Designing a minibinder against a hemerythrin domain-containing protein

The target is a hemerythrin domain-containing protein from Pseudomonadota.

Target sequence: MSKKSPARKSKSAPRGSKAAPKAQEAIALLRADHKKVSDLFAAFETTRSDTKKKKLVDQICMELTVHAQIEEEIFYPAVKAALKDKELIPEATVEHATVKDLIAQVEGVEPNGEMYDAKIKVLSEYVKHHVKEEHNEMFPKAKATKLDMVELGRKMAERKAELLSEYPSDKNSKSRGTLSSFFNKA

Starting binder sequence: QENEEEAAIYEKQLKFLLELIFEYRKKYIEAARNGGDPEEPRKIAKTIAVLIELYAEAYVKLQKAKAQ

Backbone model:
């Protein structure tokens, strides 16, 4: 008998609360991403270990890449249409290009001293500026629309989980040169 | 003294470079929005990349001056 089904997660809820039954609405999800990245930048500034620096930076790069992707695929198109916007969303999308370029310069790179730290500093300043513009203008305007923010947040959370599960882990590659073909598949 | 004066120079350079980066970001956004010559946004993007490198270099010098 007993095999009781393992559904016993019963008691605990377990998972990291991110799987809450109710989806976070879209802007709350984005603000949480912003806070997480801000906390990671702050941790970087107090870290001296190159091993820990690399882990923090690679996590920052992953979080920013996934965050920008769900905005560009889901949040920005919905908000642009709802506002009939010709300014805010195009501007934010262009700003993402600079962030992606900075990510490309530091992601997966071994910390090599002062220039590495300096590039992380400029990344943090650029991201801080971008986030401030979203919080102060885009998000209030998006909240004033008729968008179903809970449903939008659900789609974004699903896509975020998918992107995180597919995020390249190139340090785990085994040697051969096939790594780049895997990354092109997305 | 000398280290403090040197650090102050680099702090001013960093502030100026960050202002230029965001000024050129505005130019990039405007050029991309206008949809004109696609080379214009590329040239502005290259300028932003140079300013970012200059910022990084000045930041390194600031950190060295503060560590002395």
């Amino acid at each position: 008998m007993s095999k009781k089904s393992p559904a016993r997660k019963s008691k605990s809820a377990p998972r990291g609360s991110k799987a809450a039954p109710k989806a976070q609405e879209a802007i709350a999800l984005l603000r949480a991403d912003h806070k997480k990245v801000s906390d990671l930048f702050a941790a970087f500034e107090t870290t001296r270990s190159d091993t820990k620096k690399k882990k923090l930076v690679d996590q920052i790069c992953m979080e920013l890449t996934v965050h920008a992707q769900i905005e560009e695929e889901i949040f920005y198109p919905a908000v642009k249409a709802a506002l009939k916007d010709k300014e805010l969303i195009p501007e934010a999308t262009v700003e993402h290009a600079t962030v992606k370029d900075l990510i490309a310069q530091v992601e997966g790179v071994e910390p090599n001293g002062e220039m590495y730290d300096a590039k992380i500093k400029v990344l943090s300043e650029y991201v801080k500026h971008h986030v401030k513009e979203e919080h102060n203008e885009m998000f209030p305007k998006a909240k004033a629309t008729k968008l179903d923010m809970v449903e939008l947040g659900r789609k974004m959370a699903e896509r975020k989980a998918e992107l995180l599960s597919e995020y390249p882990s190139d340090k785990n590659s085994k040697s051969r040169g096939t790594l780049s073909s895997f990354f092109n598949k997305a | 003294q000398e280290n403090e004066e040197e650090a102050a120079i680099y702090e001013k350079q960093l502030k100026f470079l960050l202002e230029l980066i965001f000024e050129y970001r505005k130019k990039y956004i405007e050029a991309a929005r206008n949809g004109g010559d696609p080379e214009e946004p590329r040239k502005i993007a290259k300028t932003i990349a140079v300013l970012i490198e200059l910022y990084a270099e000045a930041y390194v010098k600031l950190q060295k001056a503060k560590a002395q």

All structures here are computed, and whether a change helps or hurts binding is a prediction that no measurement has confirmed.

We begin with Y55F/K64V on the binder's second helix, where Y55 rests against target V122 and K64 forms a salt bridge with target E114. This binder is predicted to engage the target less tightly than the starting sequence, which remains our working design. No reliable pose emerges. Valine cannot keep the salt bridge, but the missing tyrosine hydroxyl could also matter.

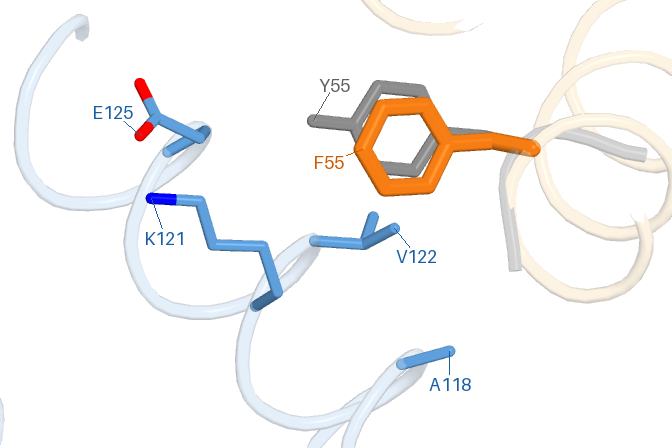
Y55F beside target K121, V122 and E125, with the old side chain gray, the new one orange and target residues blue. The close-ups each come from a single predicted structure, whose polar contacts are dashed; the text follows the consensus of the predictions, so the two can differ.

Next is R25A/K64R. Binder R25, on the first helix, lies against target Y126 and pairs with the target's acidic E95 and E133, while K64 pairs with E114. Given these substitutions, the variant is expected to fall short of the working design, and its placement is uncertain. Arginine preserves the charge at 64, so the stripped side chain at 25 is a suspect, though an unproven one.

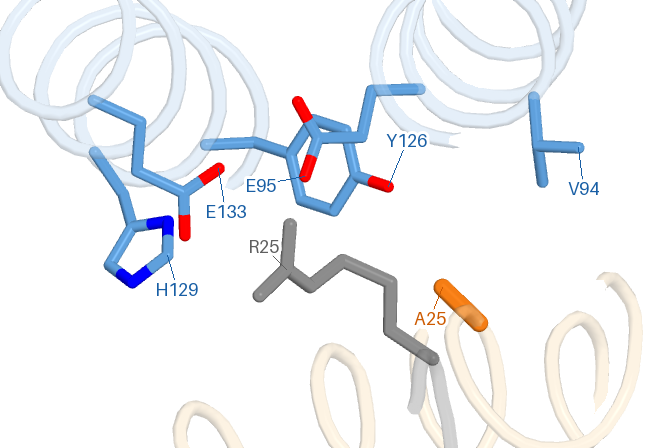
R25A near target E95, Y126 and E133.

R25M/I48L/E53S changes that same arginine along with two second-helix residues: I48, which has no steady contact, and E53, which forms a salt bridge with target K119. This binder should bind less avidly than the working design. It has no dependable pose, and giving up charge pairs on both helices may be the cost.

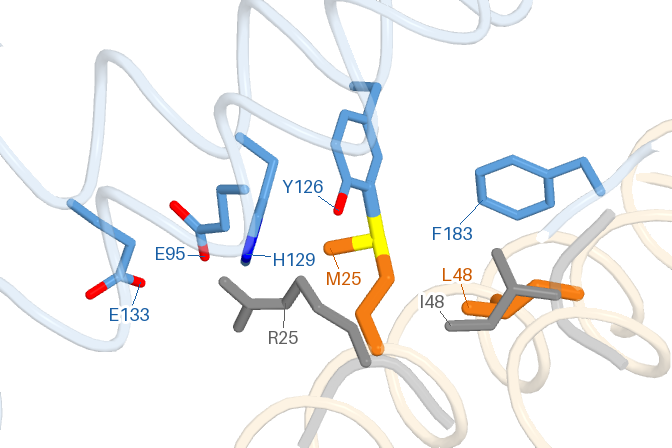
R25M and I48L, with target E95, Y126, E133 and F183.

R25I/Y59F pairs a branched hydrophobe at 25 with a change to binder Y59, which sits against target A118 and K121. In this model, the pair appears to leave the binder worse at binding. Both substitutions remove polar groups, but without a trustworthy pose neither can be singled out.

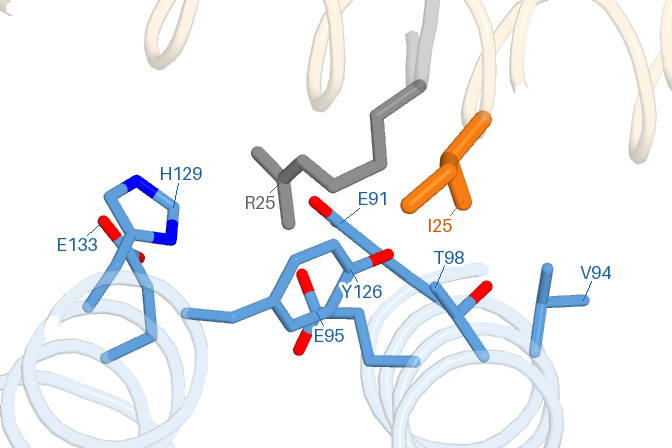
R25I among target V94, E95, Y126 and E133.

A45K lengthens a second-helix residue that has no steady contact with the target. The binder bearing it is predicted to engage more tightly, and it becomes the working design. The lysine only grazes target D101, but elsewhere binder R25 now meets target V94, I29 meets P90, and R33 hydrogen bonds to the backbone of K86. A positive charge near an aspartate, together with a small adjustment in seating, may explain the gain.

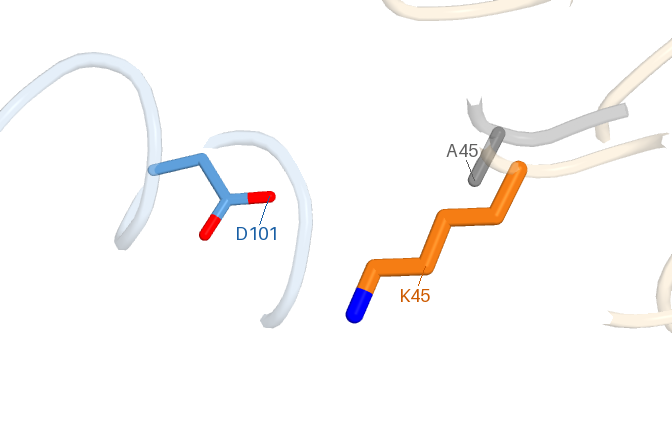
A45K beside target D101.

F22V/I29V/Y55F trims three binder side chains. F22 lies against target Y126 and H129, I29 against P90, E91 and V94, and Y55 against V122. The variant is expected to fall far short of the working design. V29 and F55 keep their partners, but V22 reaches only H129. Binder L18 also loses target E125, while I52 picks up L102. The combined trimming may loosen the fit, though no one substitution can be blamed.

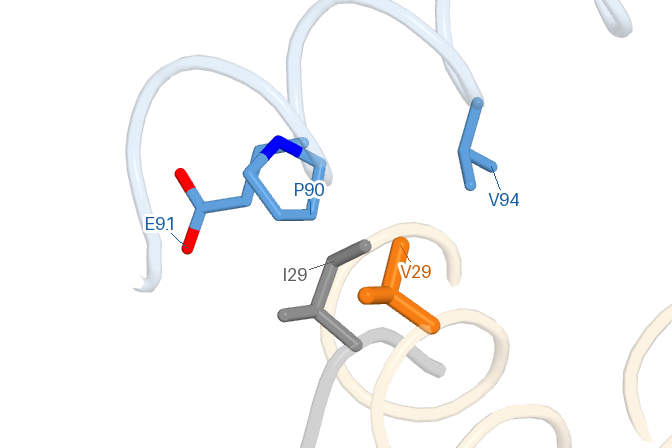
I29V against target P90, E91 and V94.

F22V/Y55W shrinks the binder residue over target Y126 and H129 and enlarges the one over V122. This binder should bind far less avidly than the working design. No convincing pose is found, so the contacts offer no explanation.

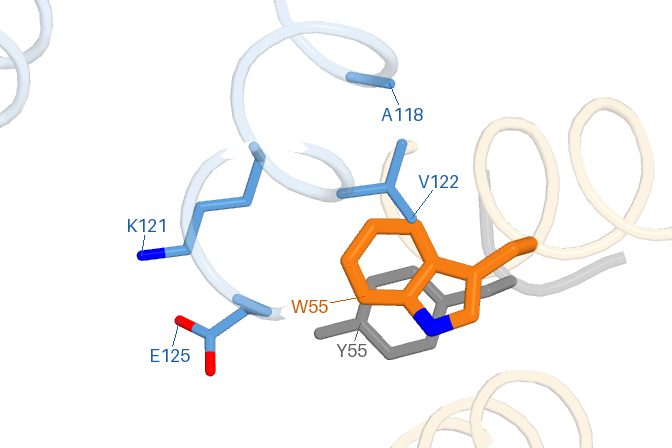
Y55W near target A118, K121, V122 and E125.

R25D reverses the charge of a binder residue that now touches target V94 and forms salt bridges with E91, E95 and E133. In this model, it appears to leave the binder better at binding, and we carry it forward. D25 stays against V94 and hydrogen bonds to target Y126, despite sitting near the like charge of E95. Exposed salt bridges often contribute little, and a short, well-placed hydrogen bond acceptor may be worth more. The alanine, methionine and isoleucine tried here offered no comparable group.

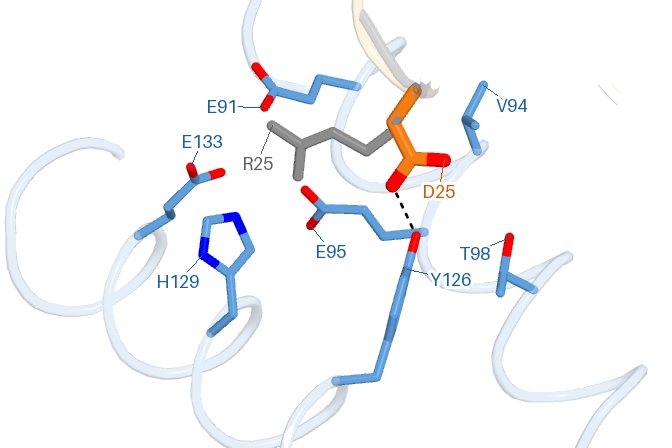
R25D among target E91, V94, E95, Y126 and E133.

In L18A/K45R/A56V, the binder residues concerned are L18, against target E125; K45, brushing A97 and T98; and A56, against M115, A118 and K119. This binder is predicted to engage far less tightly than the working design. R45 gains a salt bridge with D101 and D25 settles against Y126, but A18 loses contact, V56 no longer touches K119, and the bridge from binder E53 to K119 disappears. Lost packing at 18 and crowding at 56 are both plausible causes.

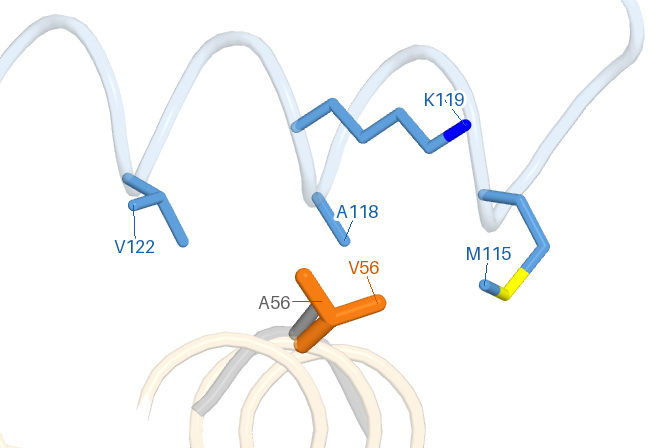
A56V facing target M115, A118, K119 and V122.

I29A shortens a first-helix residue that touches target E91 and V94. The variant is expected to roughly equal the working design, so I29 stays. Alanine still reaches V94, and binder D25 is no longer close to E95. The extra bulk of isoleucine seems dispensable.

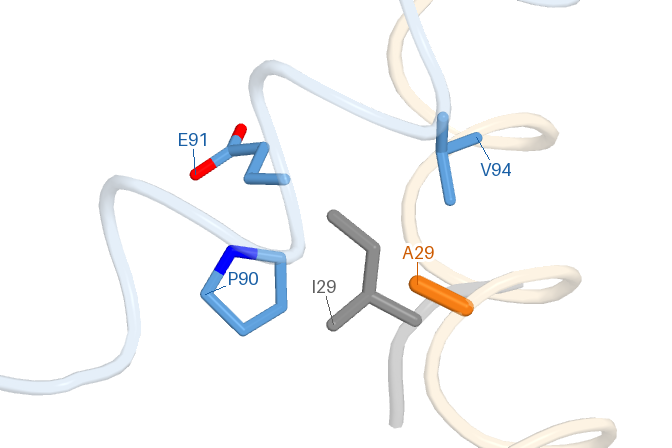
I29A beside target P90, E91 and V94.

F22V/V60I revisits the phenylalanine over target Y126 and H129 and extends binder V60, which touches E114 and M115. This binder should bind more avidly, and it becomes the working design. V22 keeps only H129, while I60 adds A118 to its partners. Binder R33 gains a salt bridge with target E87, and D25 moves away from E95. Fuller packing at 60 is a reasonable guess, especially as F22V featured in two poorer designs, but the substitutions are not separated.

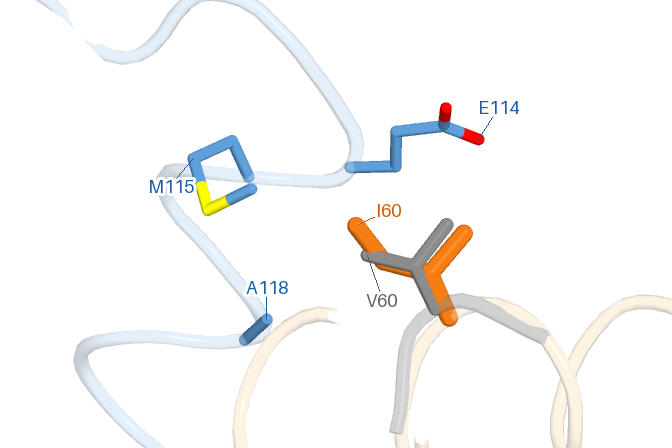
V60I against target E114, M115 and A118.

I52T puts a polar group on the second helix where the binder meets target L102 and V122. In this model, it appears to leave the binder far worse at binding. Threonine touches the same residues, but binder E53 and A56 both lose target K119. A smaller side chain bearing a hydroxyl probably suits this greasy patch poorly and unsettles the helix beside it.

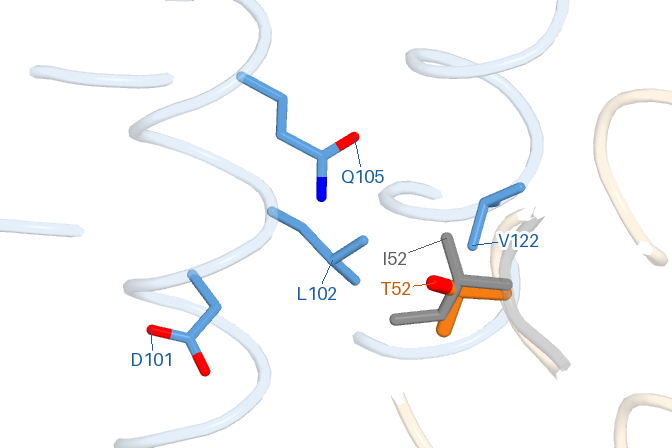
I52T near target L102, Q105 and V122.

Y55W now comes alone, replacing a tyrosine that touches target V122 and E125. The binder is predicted to engage about as tightly as the working design, so Y55 stays. Tryptophan adds contact with K121, while binder D25 moves back near E95. The larger ring seems to fit without helping. This sequence includes the F22V/Y55W pair that fared so poorly before, suggesting that the background matters.

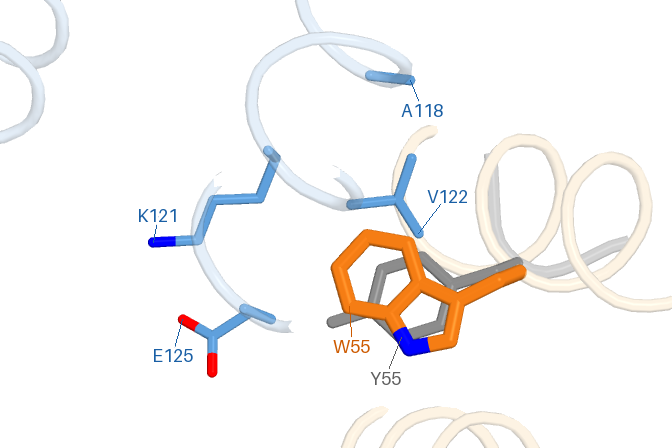
Y55W against target K121, V122 and E125.

D25N removes the charge from a binder residue that touches target V94 and now hydrogen bonds to T98 and Y126. The variant is expected to fall short of the working design. Asparagine keeps all these contacts, so they alone do not explain the drop. A carboxylate may simply accept stronger hydrogen bonds from these hydroxyls than an amide does.

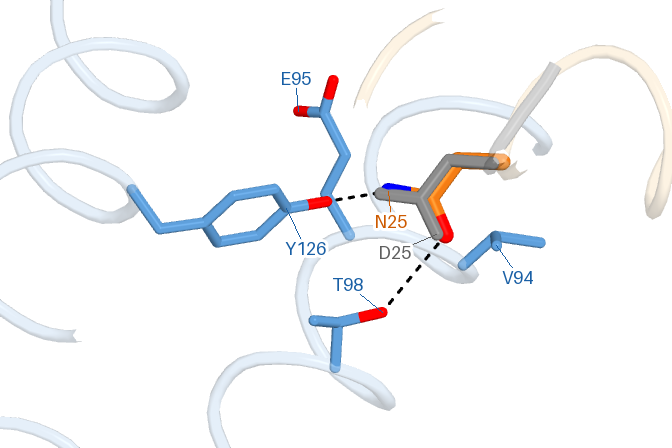
D25N among target V94, E95, T98 and Y126.

L18T/K45L alters binder L18, which lies against target E125 and Y126, and K45, which lightly touches A97 and T98. This binder should bind far less avidly than the working design, and its pose is unresolved. Both designs that shorten L18 fare badly, but both also replace K45, so the two effects remain entangled.

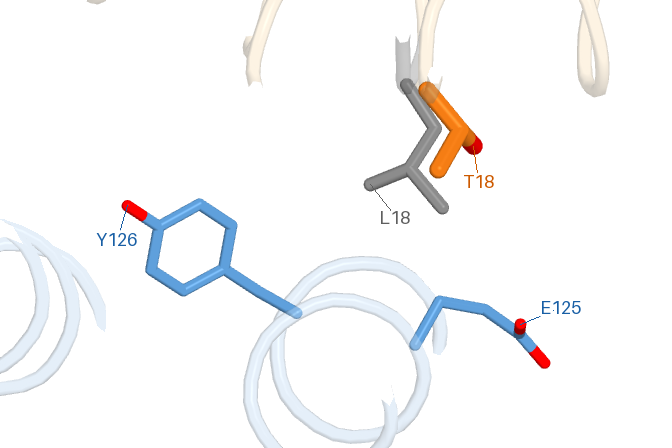
L18T beside target E125 and Y126.

E53D/I60H shortens the binder's partner for target K119 and replaces the isoleucine over E114, M115 and A118. In this model, the pair appears to leave the binder far worse at binding. D53 keeps its salt bridge, but H60 touches only E114. Binder A56 loses K119, and K64 loses its bridge to E114. A polar ring may fit poorly against M115 and A118, although the shorter acid could also shift the helix.

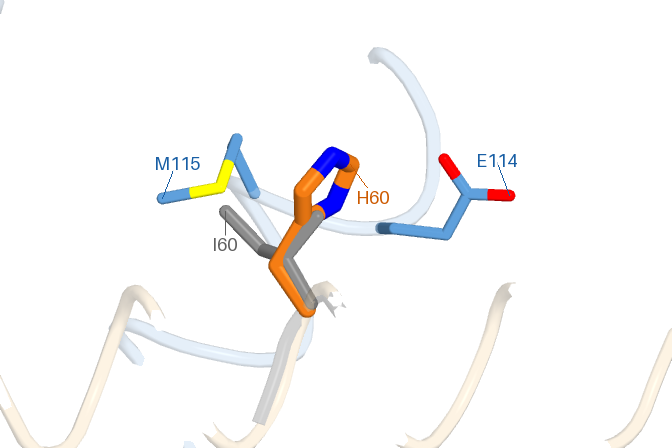
I60H near target E114 and M115, with the old binder laid onto the new pose.

I9K/I29A/I48V changes binder I29, against target E91 and V94, plus I9 and I48, neither of which has a steady contact. This binder is predicted to engage more tightly and becomes the working design. A29 keeps both partners, K9 and V48 stay off the target, and binder R33 loses its bridge to E87. The contacts do not explain the gain. I29A alone was neutral earlier, so effects on the binder's own surface or fold are possible.

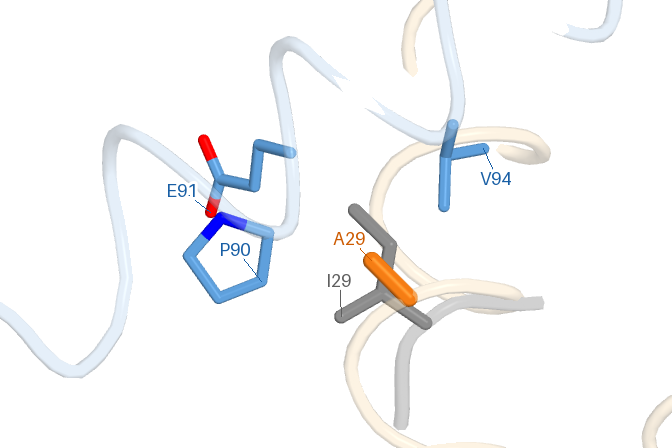
I29A near target P90, E91 and V94.

That design is the best overall, carrying I9K/F22V/R25D/I29A/A45K/I48V/V60I. It has a confidently modelled interface and is predicted to bind far better than the start.

Final binder sequence: QENEEEAAKYEKQLKFLLELIVEYDKKYAEAARNGGDPEEPRKIKKTVAVLIELYAEAYIKLQKAKAQ

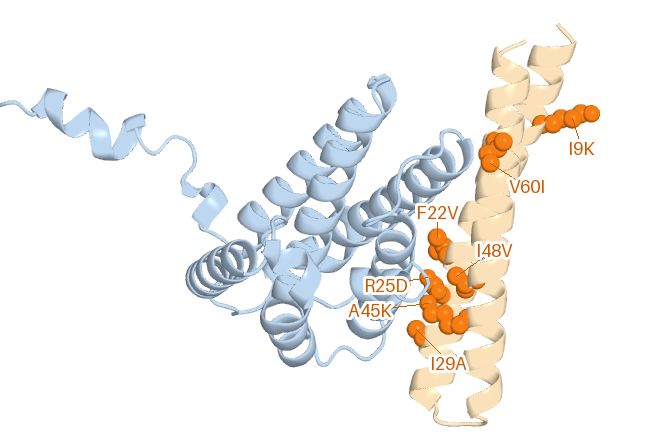
The final complex, with the target pale blue, the binder pale orange and side chains that differ from the start as orange spheres.

The predictions favor a binder that covers the target's exposed hydrophobic residues and places a few polar groups precisely. On the second helix, they favor isoleucine at 52 against target L102 and V122, a small alanine at 56 against M115 and K119, and isoleucine at 60 over E114, M115 and A118. Aromatics at 55 and 59 cover V122, A118 and K121, with tyrosine or tryptophan serving at 55. Around these, binder E53 pairs with target K119, K64 pairs with E114, and K45 hydrogen bonds to T98.

On the first helix, the predictions favor aspartate at 25, hydrogen bonding to target T98 and Y126, over arginine or asparagine. Binder L18 and I21 rest on Y126, and Y28 on V94, while small residues can suffice at 22 and 29, facing H129 and V94. The clearest thing to avoid is a polar residue at 52. Histidine at 60, extra bulk at 56 and a shortened side chain at 18 also look unfavorable, though each was seen only alongside other substitutions.